Biochemist: The target is the acyl carrier protein AcpXL from Gammaproteobacteria: MNHQDVVAKLIELVTPFAEGRALVINETTGITSELGLDSLKVMDLVVAVEDEFDISVPINALAEVRTVGDFASLIQKSAG

The starting design is a 68-residue minibinder: NEEEEEEIERIEEILRILEEMIIDFANEYLERRDEFDDKERRRQERLFERLEEAFEELREELRKLKQQ

Modelled complex:
């Protein structure tokens, strides 16, 4: 899966969290800052990502993720 | 050396972020706990443990790096 395919799928996974927000989600969208996710919802998203991509997300690397694009890059690295 | 000092600072920042996530998770869980059934409570508690384990593991790696 290339980077843009991962981004597209990730946007599908994050879209339910953005309901009620007037924003366009793209690679530069901040996961916590713009989507307003608390840490409980972030971990729900992580599990959804792990299930969708069949990977294990390293939690310490997650701490460095700011945007949808950052998360997509981490997913690609984790999938090898 | 300077590369080791930069890595130590990066790990310390990650630890601060993880600690904030842990605190925020705990607060949100406690506010919503009554909304969850027992199965969901255990699921959320396992996710919390996962955060704590990552924090403690990285904290131990930092301790080892500082002792070199």
């Amino acid at each position: 899966m290339n980077h843009q395919d991962v981004v597209a799928k990730l946007i599908e996974l994050v879209t339910p969290f953005a309901e009620g927000r007037a924003l366009v989600i793209n690679e530069t969208t901040g996961i916590t800052s713009e989507l307003g996710l608390d840490s409980l919802k972030v971990m729900d998203l992580v599990v959804a990502v792990e299930d969708e991509f069949d990977i294990s997300v390293p939690i310490n690397a997650l701490a460095e993720v700011r945007t949808v694009g950052d998360f997509a890059s981490l997913i690609q690295k984790s999938a090898g | 050396n300077e590369e080791e000092e930069e890595e130590i600072e990066r790990i310390e920042e990650i630890l601060r972020i993880l600690e904030e996530m842990i605190i925020d998770f705990a607060n949100e869980y406690l506010e919503r706990r009554d909304e969850f059934d027992d199965k969901e409570r255990r699921r959320q508690e396992r996710l919390f443990e996962r955060l704590e384990e990552a924090f403690e593991e990285l904290r131990e790696e930092l301790r080892k790096l500082k002792q070199q």

Where do they meet?

Structural biologist: Two binder helices cover a mostly helical site, where the target's nonpolar L40, M43, V47, I59 and A63 lie among its acidic D38, D44, E50 and E64. All structures and outcomes here are computed, not measured. I mark target residues as such; the rest are the binder's.

Biochemist: The starting design is the current lead. Trial 1 is I14V+L18V+Y29I+L51P. In helix 1, I14 touches target N60 and E64, L18 meets target A63, and Y29 grazes target L40. In helix 2, L51 rests on target M43. Is predicted binding tighter or looser?

Structural biologist: Far looser. V14 keeps its contacts, but V18 and P51 only graze the target, and I29 has no steady partner. Smaller side chains and a helix-disrupting proline probably loosen the fit.

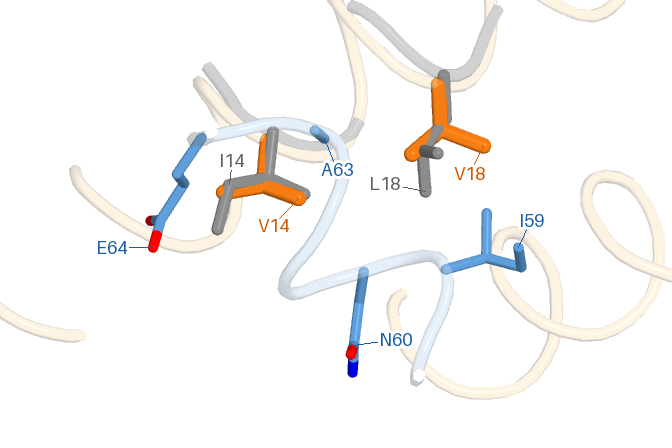
I14V+L18V near target N60, A63 and E64, with old side chains gray, new ones orange and target residues blue. These views use one predicted model apiece and draw its polar contacts as dashes; the description keeps to bonds found in a majority of the models.

Biochemist: Trial 2 is R10K+L18F+R32W+R50F. R10 forms a salt bridge with target E64, L18 meets target A63, and R32 grazes target L40. R50, in helix 2, engages the target three ways: a salt bridge to E50, a hydrogen bond to the V57 backbone, and packing against I59. Does this damage binding?

Structural biologist: Predicted binding suffers greatly, and no reliable pose emerges. Phenylalanine cannot make arginine's polar bonds, which may contribute.

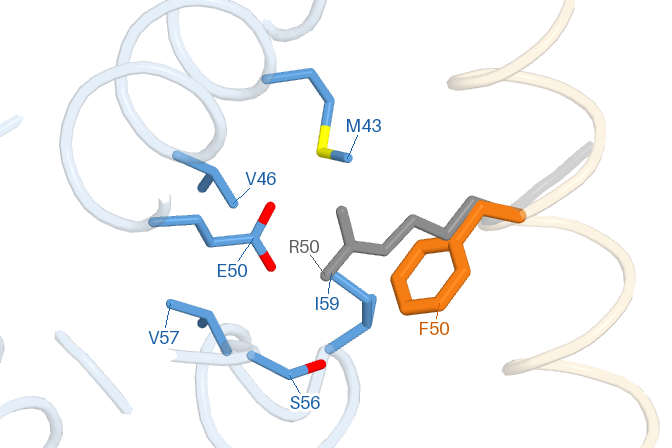
R50F overlaid on the earlier pose, near target E50, V57 and I59.

Biochemist: Trial 3 is E20F+D24E+F25T+Q44K. E20 has no steady partner, D24 hydrogen-bonds to target S39, and F25 covers target S39, L40 and M43. Q44 touches target L40 and hydrogen-bonds to target D44. Does the association weaken or strengthen?

Structural biologist: It is predicted to weaken sharply. The binder shifts, T25 only brushes target L40, and the other new residues find no lasting contact. Losing the ring may remove an anchor, though no mutation is isolated.

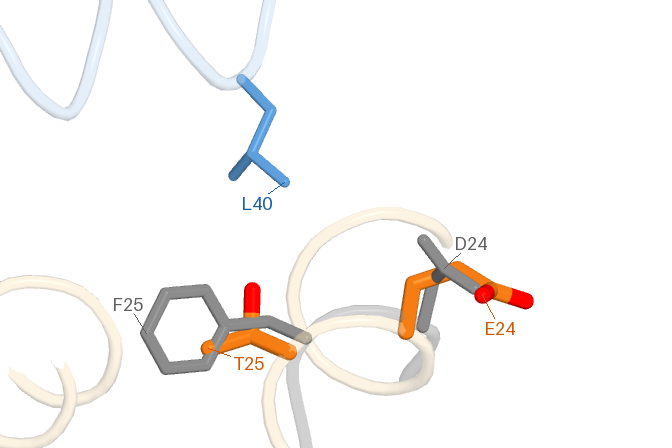
F25T+D24E near target L40, with the old binder overlaid on the new pose.

Biochemist: Trial 4 is I14M+E28P+L47H+R50Q. I14 touches target N60 and E64, E28 target D38 and L40, and L47 target M43 and V47, while R50 pairs with target E50. Is this a worse binder?

Structural biologist: Yes, far worse in the prediction, with no dependable pose. A proline within helix 1 and the lost arginine are both plausible causes.

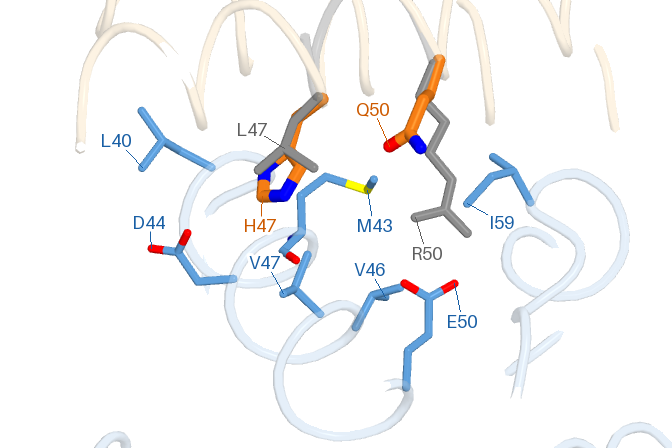
R50Q+L47H overlaid on the earlier pose, near target M43, V47 and E50.

Biochemist: Trial 5, R10K+R50V, changes the arginines paired with target E64 and E50. Tighter or looser?

Structural biologist: Much looser, as modelled, again without a trustworthy pose. Lysine keeps its position's charge, whereas valine loses both charge and reach, so I suspect R50V.

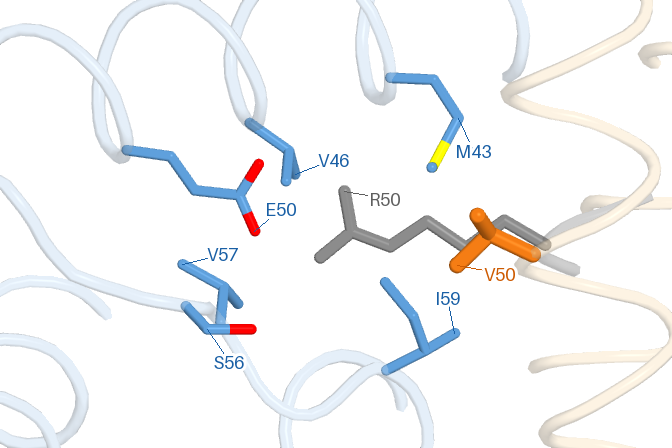
R50V overlaid on the earlier pose, near target E50, V57 and I59.

Biochemist: Trial 6 is F36Y+R43S+L51I+L58A. F36, in the loop, touches target L40. R43 pairs with target D44, L51 meets target M43, and L58 grazes target N60. Is binding harmed?

Structural biologist: Yes, predicted binding falls steeply. Y36 hydrogen-bonds to target D44, S43 meets target V47, I51 touches target M43 and I59, and A58 has no steady partner. Helix 1 loses some hydrogen bonding and packing at target S39, which may outweigh the new contacts.

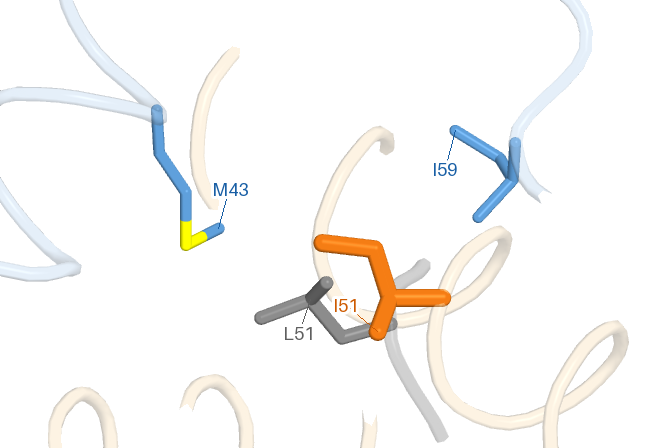
L51I beside target M43 and I59.

Biochemist: Trial 7 is R10H+I14H, where R10 pairs with target E64 and I14 touches target N60 and E64. Does it weaken or strengthen the association?

Structural biologist: Neither, by prediction, so the current lead stays. H10 only grazes target E64, while H14 lies against target A63 and E64. That salt bridge looks dispensable, which further implicates R50V in trial 5.

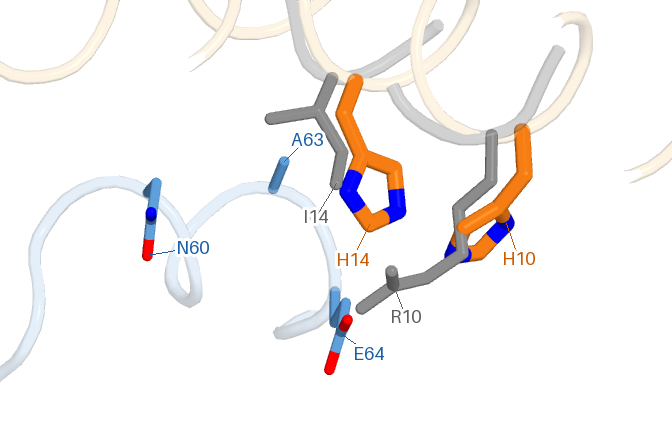
I14H+R10H beside target N60, A63 and E64.

Biochemist: Trial 8 is E28I+L47S. E28 lies against target L40 and the like-charged target D38, and L47 touches target M43 and V47. Is the binder worse?

Structural biologist: No, it is predicted to bind better, and becomes the current lead. I28 keeps both neighbors, S47 retains target M43, and Y29 settles onto target L40, although R43 loses its salt bridge. Removing repulsion between two acids is the likely benefit, but the mutations are not separated.

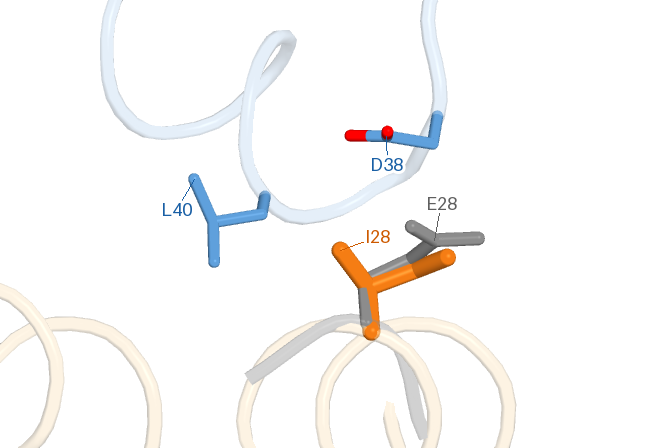
E28I beside target D38 and L40.

Biochemist: On that background, trial 9 is M21L+I28V+Q44R+R50N. M21's backbone hydrogen-bonds to target S39, I28 touches target D38 and L40, Q44 bonds to target D44, and R50 to target E50 and V57. Tighter or looser?

Structural biologist: Far looser is the prediction, with no reliable placement. Asparagine is probably too short to replace arginine, and lacks its charge, though the other mutations may contribute.

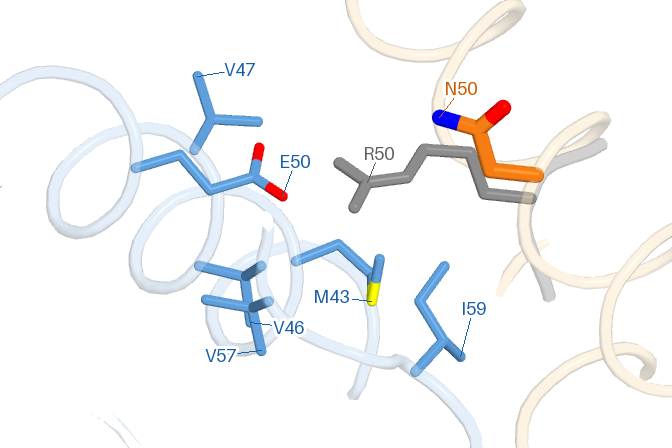
R50N near target E50, V57 and I59.

Biochemist: Trial 10 is R43Q+A54P, both in helix 2. R43 now lacks a steady partner, and A54 touches target I59. Does binding suffer?

Structural biologist: It does, in the model. P54 still meets target I59 and Q43 grazes target V47, but Y29 loses its packing against target L40. Proline may strain the helix, since it cannot donate a backbone hydrogen bond.

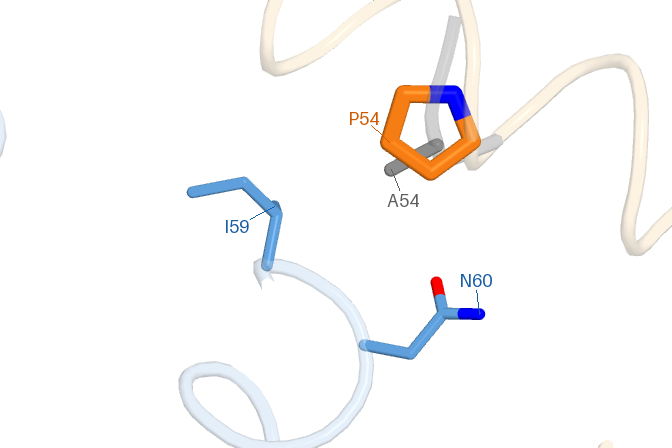
A54P beside target I59 and N60.

Biochemist: Trial 11 is D24E+Q44K+L58S+R59Q. D24 and Q44 hydrogen-bond to target S39 and D44 respectively, L58 grazes target N60, and R59 has no steady partner. Does the association weaken or strengthen?

Structural biologist: It is predicted to strengthen, making this the current lead. E24 keeps the bonds to target S39 and reaches target D38, K44 forms a salt bridge with target D44, and S58 hydrogen-bonds to target N60. Q59 stays unengaged. These polar contacts may help together. D24E and Q44K also appear in trial 3, so that loss more likely reflects F25T or E20F.

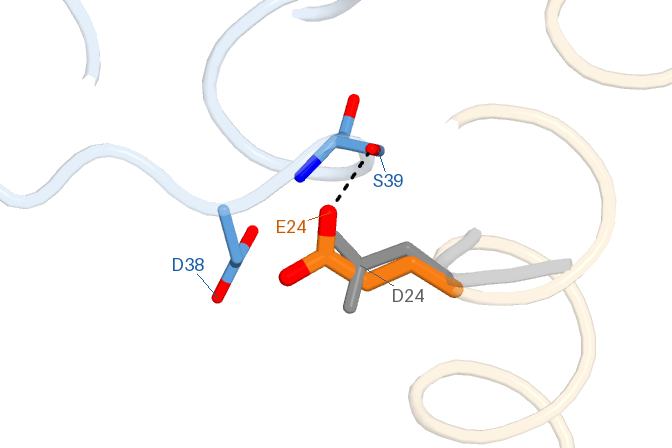
D24E beside target D38 and S39.

Biochemist: Trial 12 is F25M+R32E. F25 covers target S39, L40 and M43, and R32 has no lasting contact. Is this worse than the current lead?

Structural biologist: Yes, predicted binding is far worse, with no credible pose. Flexible methionine may replace a flat ring poorly, and E32 adds negative charge against an acidic target. Either could be responsible.

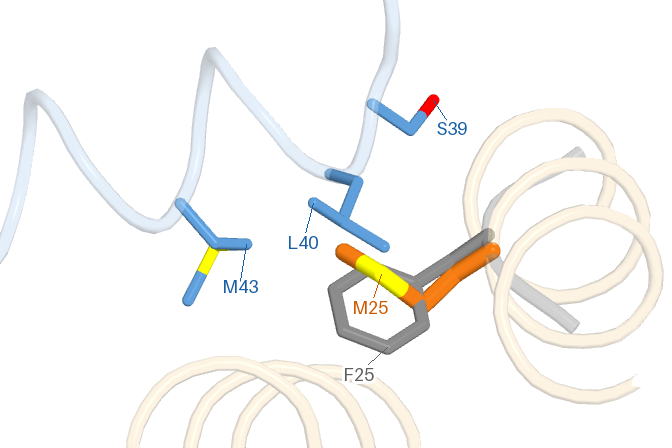
F25M overlaid on the earlier pose, near target S39, L40 and M43.

Biochemist: Trial 13 is I14V+R50H+L51R+E57R. I14 touches target N60, A63 and E64, R50 pairs with target E50, L51 meets target M43, and E57 grazes target N60. Tighter or looser?

Structural biologist: Much looser, as computed, and the placement is uncertain. R50 is lost again, and R51 would put a charge beside nonpolar target M43; both may hurt.

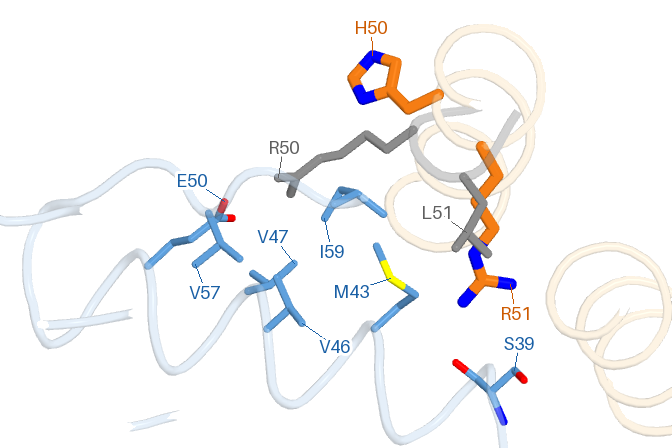
R50H+L51R overlaid on the earlier pose, near target M43, E50 and I59.

Biochemist: Trial 14 is R32M+E57Q. R32 has no steady partner, and E57 only brushes target N60. Does it damage binding?

Structural biologist: No, predicted binding is stable, and the current lead stays. M32 remains unengaged and Q57 still brushes target N60, so both positions seem peripheral.

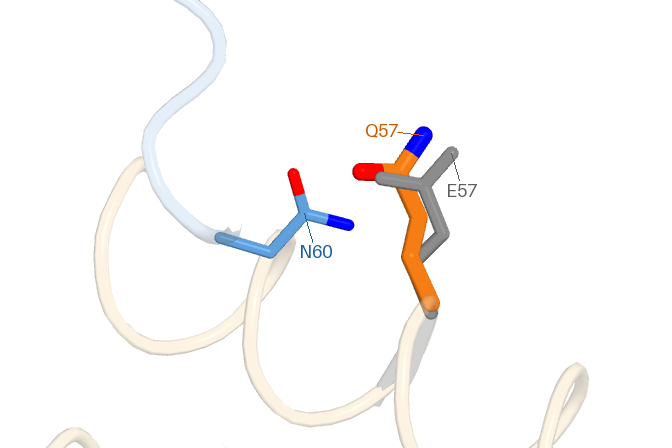
E57Q beside target N60.

Biochemist: Trial 15 is I17V+K44R. I17, in helix 1, touches target A63, while K44 lies against target L40 and pairs with target D44. Weaker or stronger?

Structural biologist: Neither, in the prediction, so it is not kept. Both replacements preserve those contacts, probably because their chemistry is similar.

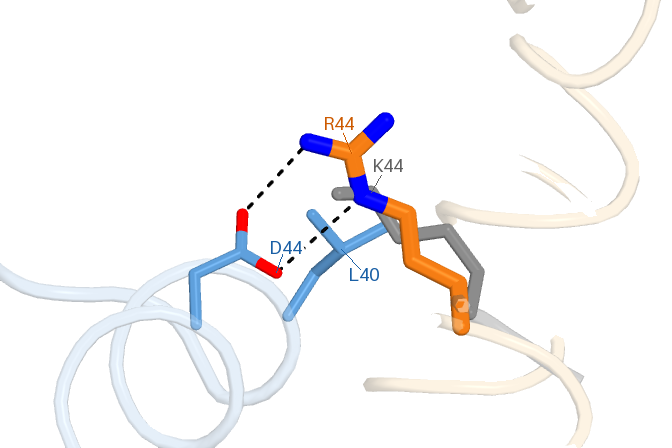
K44R beside target L40 and D44.

Biochemist: Trial 16 is I17T+F25H+R33K+E52I. I17 meets target A63, F25 covers target S39, L40 and M43, and R33 and E52 lack steady partners. Is the binder worse?

Structural biologist: No, it is expected to bind about the same, and the current lead stands. T17 and H25 keep those contacts, and K33 and I52 gain none, though Y29 loses its packing on target L40. Histidine's tolerance, beside the threonine and methionine variants, suggests that a flat ring matters here.

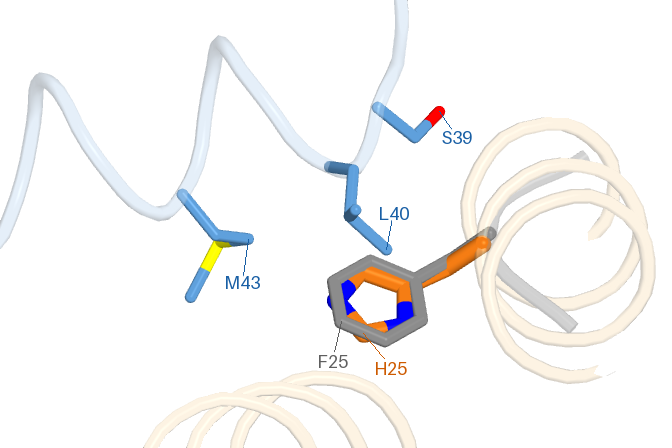
F25H beside target S39, L40 and M43.

Biochemist: Trial 17 is K44H+S47A. K44 touches target L40 and pairs with target D44, and S47 meets target M43. Tighter or looser?

Structural biologist: Neither; modelled binding is about equal, so it is not adopted. H44 and A47 keep the packing, but the salt bridge disappears, suggesting that it is not essential.

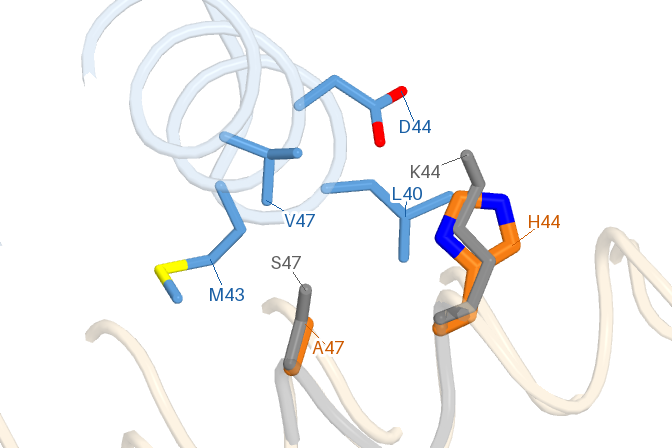
K44H+S47A beside target L40, M43, D44 and V47.

Biochemist: Which design is best overall?

Structural biologist: The predictions favor trial 11's, carrying D24E+E28I+Q44K+L47S+L58S+R59Q: NEEEEEEIERIEEILRILEEMIIEFANIYLERRDEFDDKERRRKERSFERLEEAFEESQEELRKLKQQ

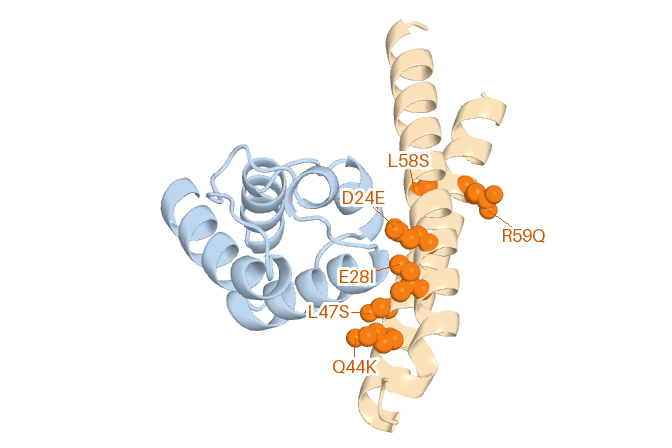
The final complex, with the target pale blue, the binder pale orange and side chains changed from the start as orange spheres.

Biochemist: What does this target want from a binder?

Structural biologist: The predictions favor arginine at binder position 50, reaching target E50, V57 and I59. Every variant replacing it loses a reliable pose, though none changes it alone. They also favor an aromatic ring at 25 over target S39, L40 and M43, and leucine at 51 against target M43. The improved designs place a nonpolar side chain at 28 beside target D38 and L40, and a small one at 47. The best also has hydrogen-bonding groups at 24 and 58 for target S39 and N60.

Position 44 accepts lysine, arginine or histidine, and 10, 14 and 17 tolerate some change. The predictions argue against prolines within either helix, against replacing R50 or losing the ring at 25, and probably against an acid at 28.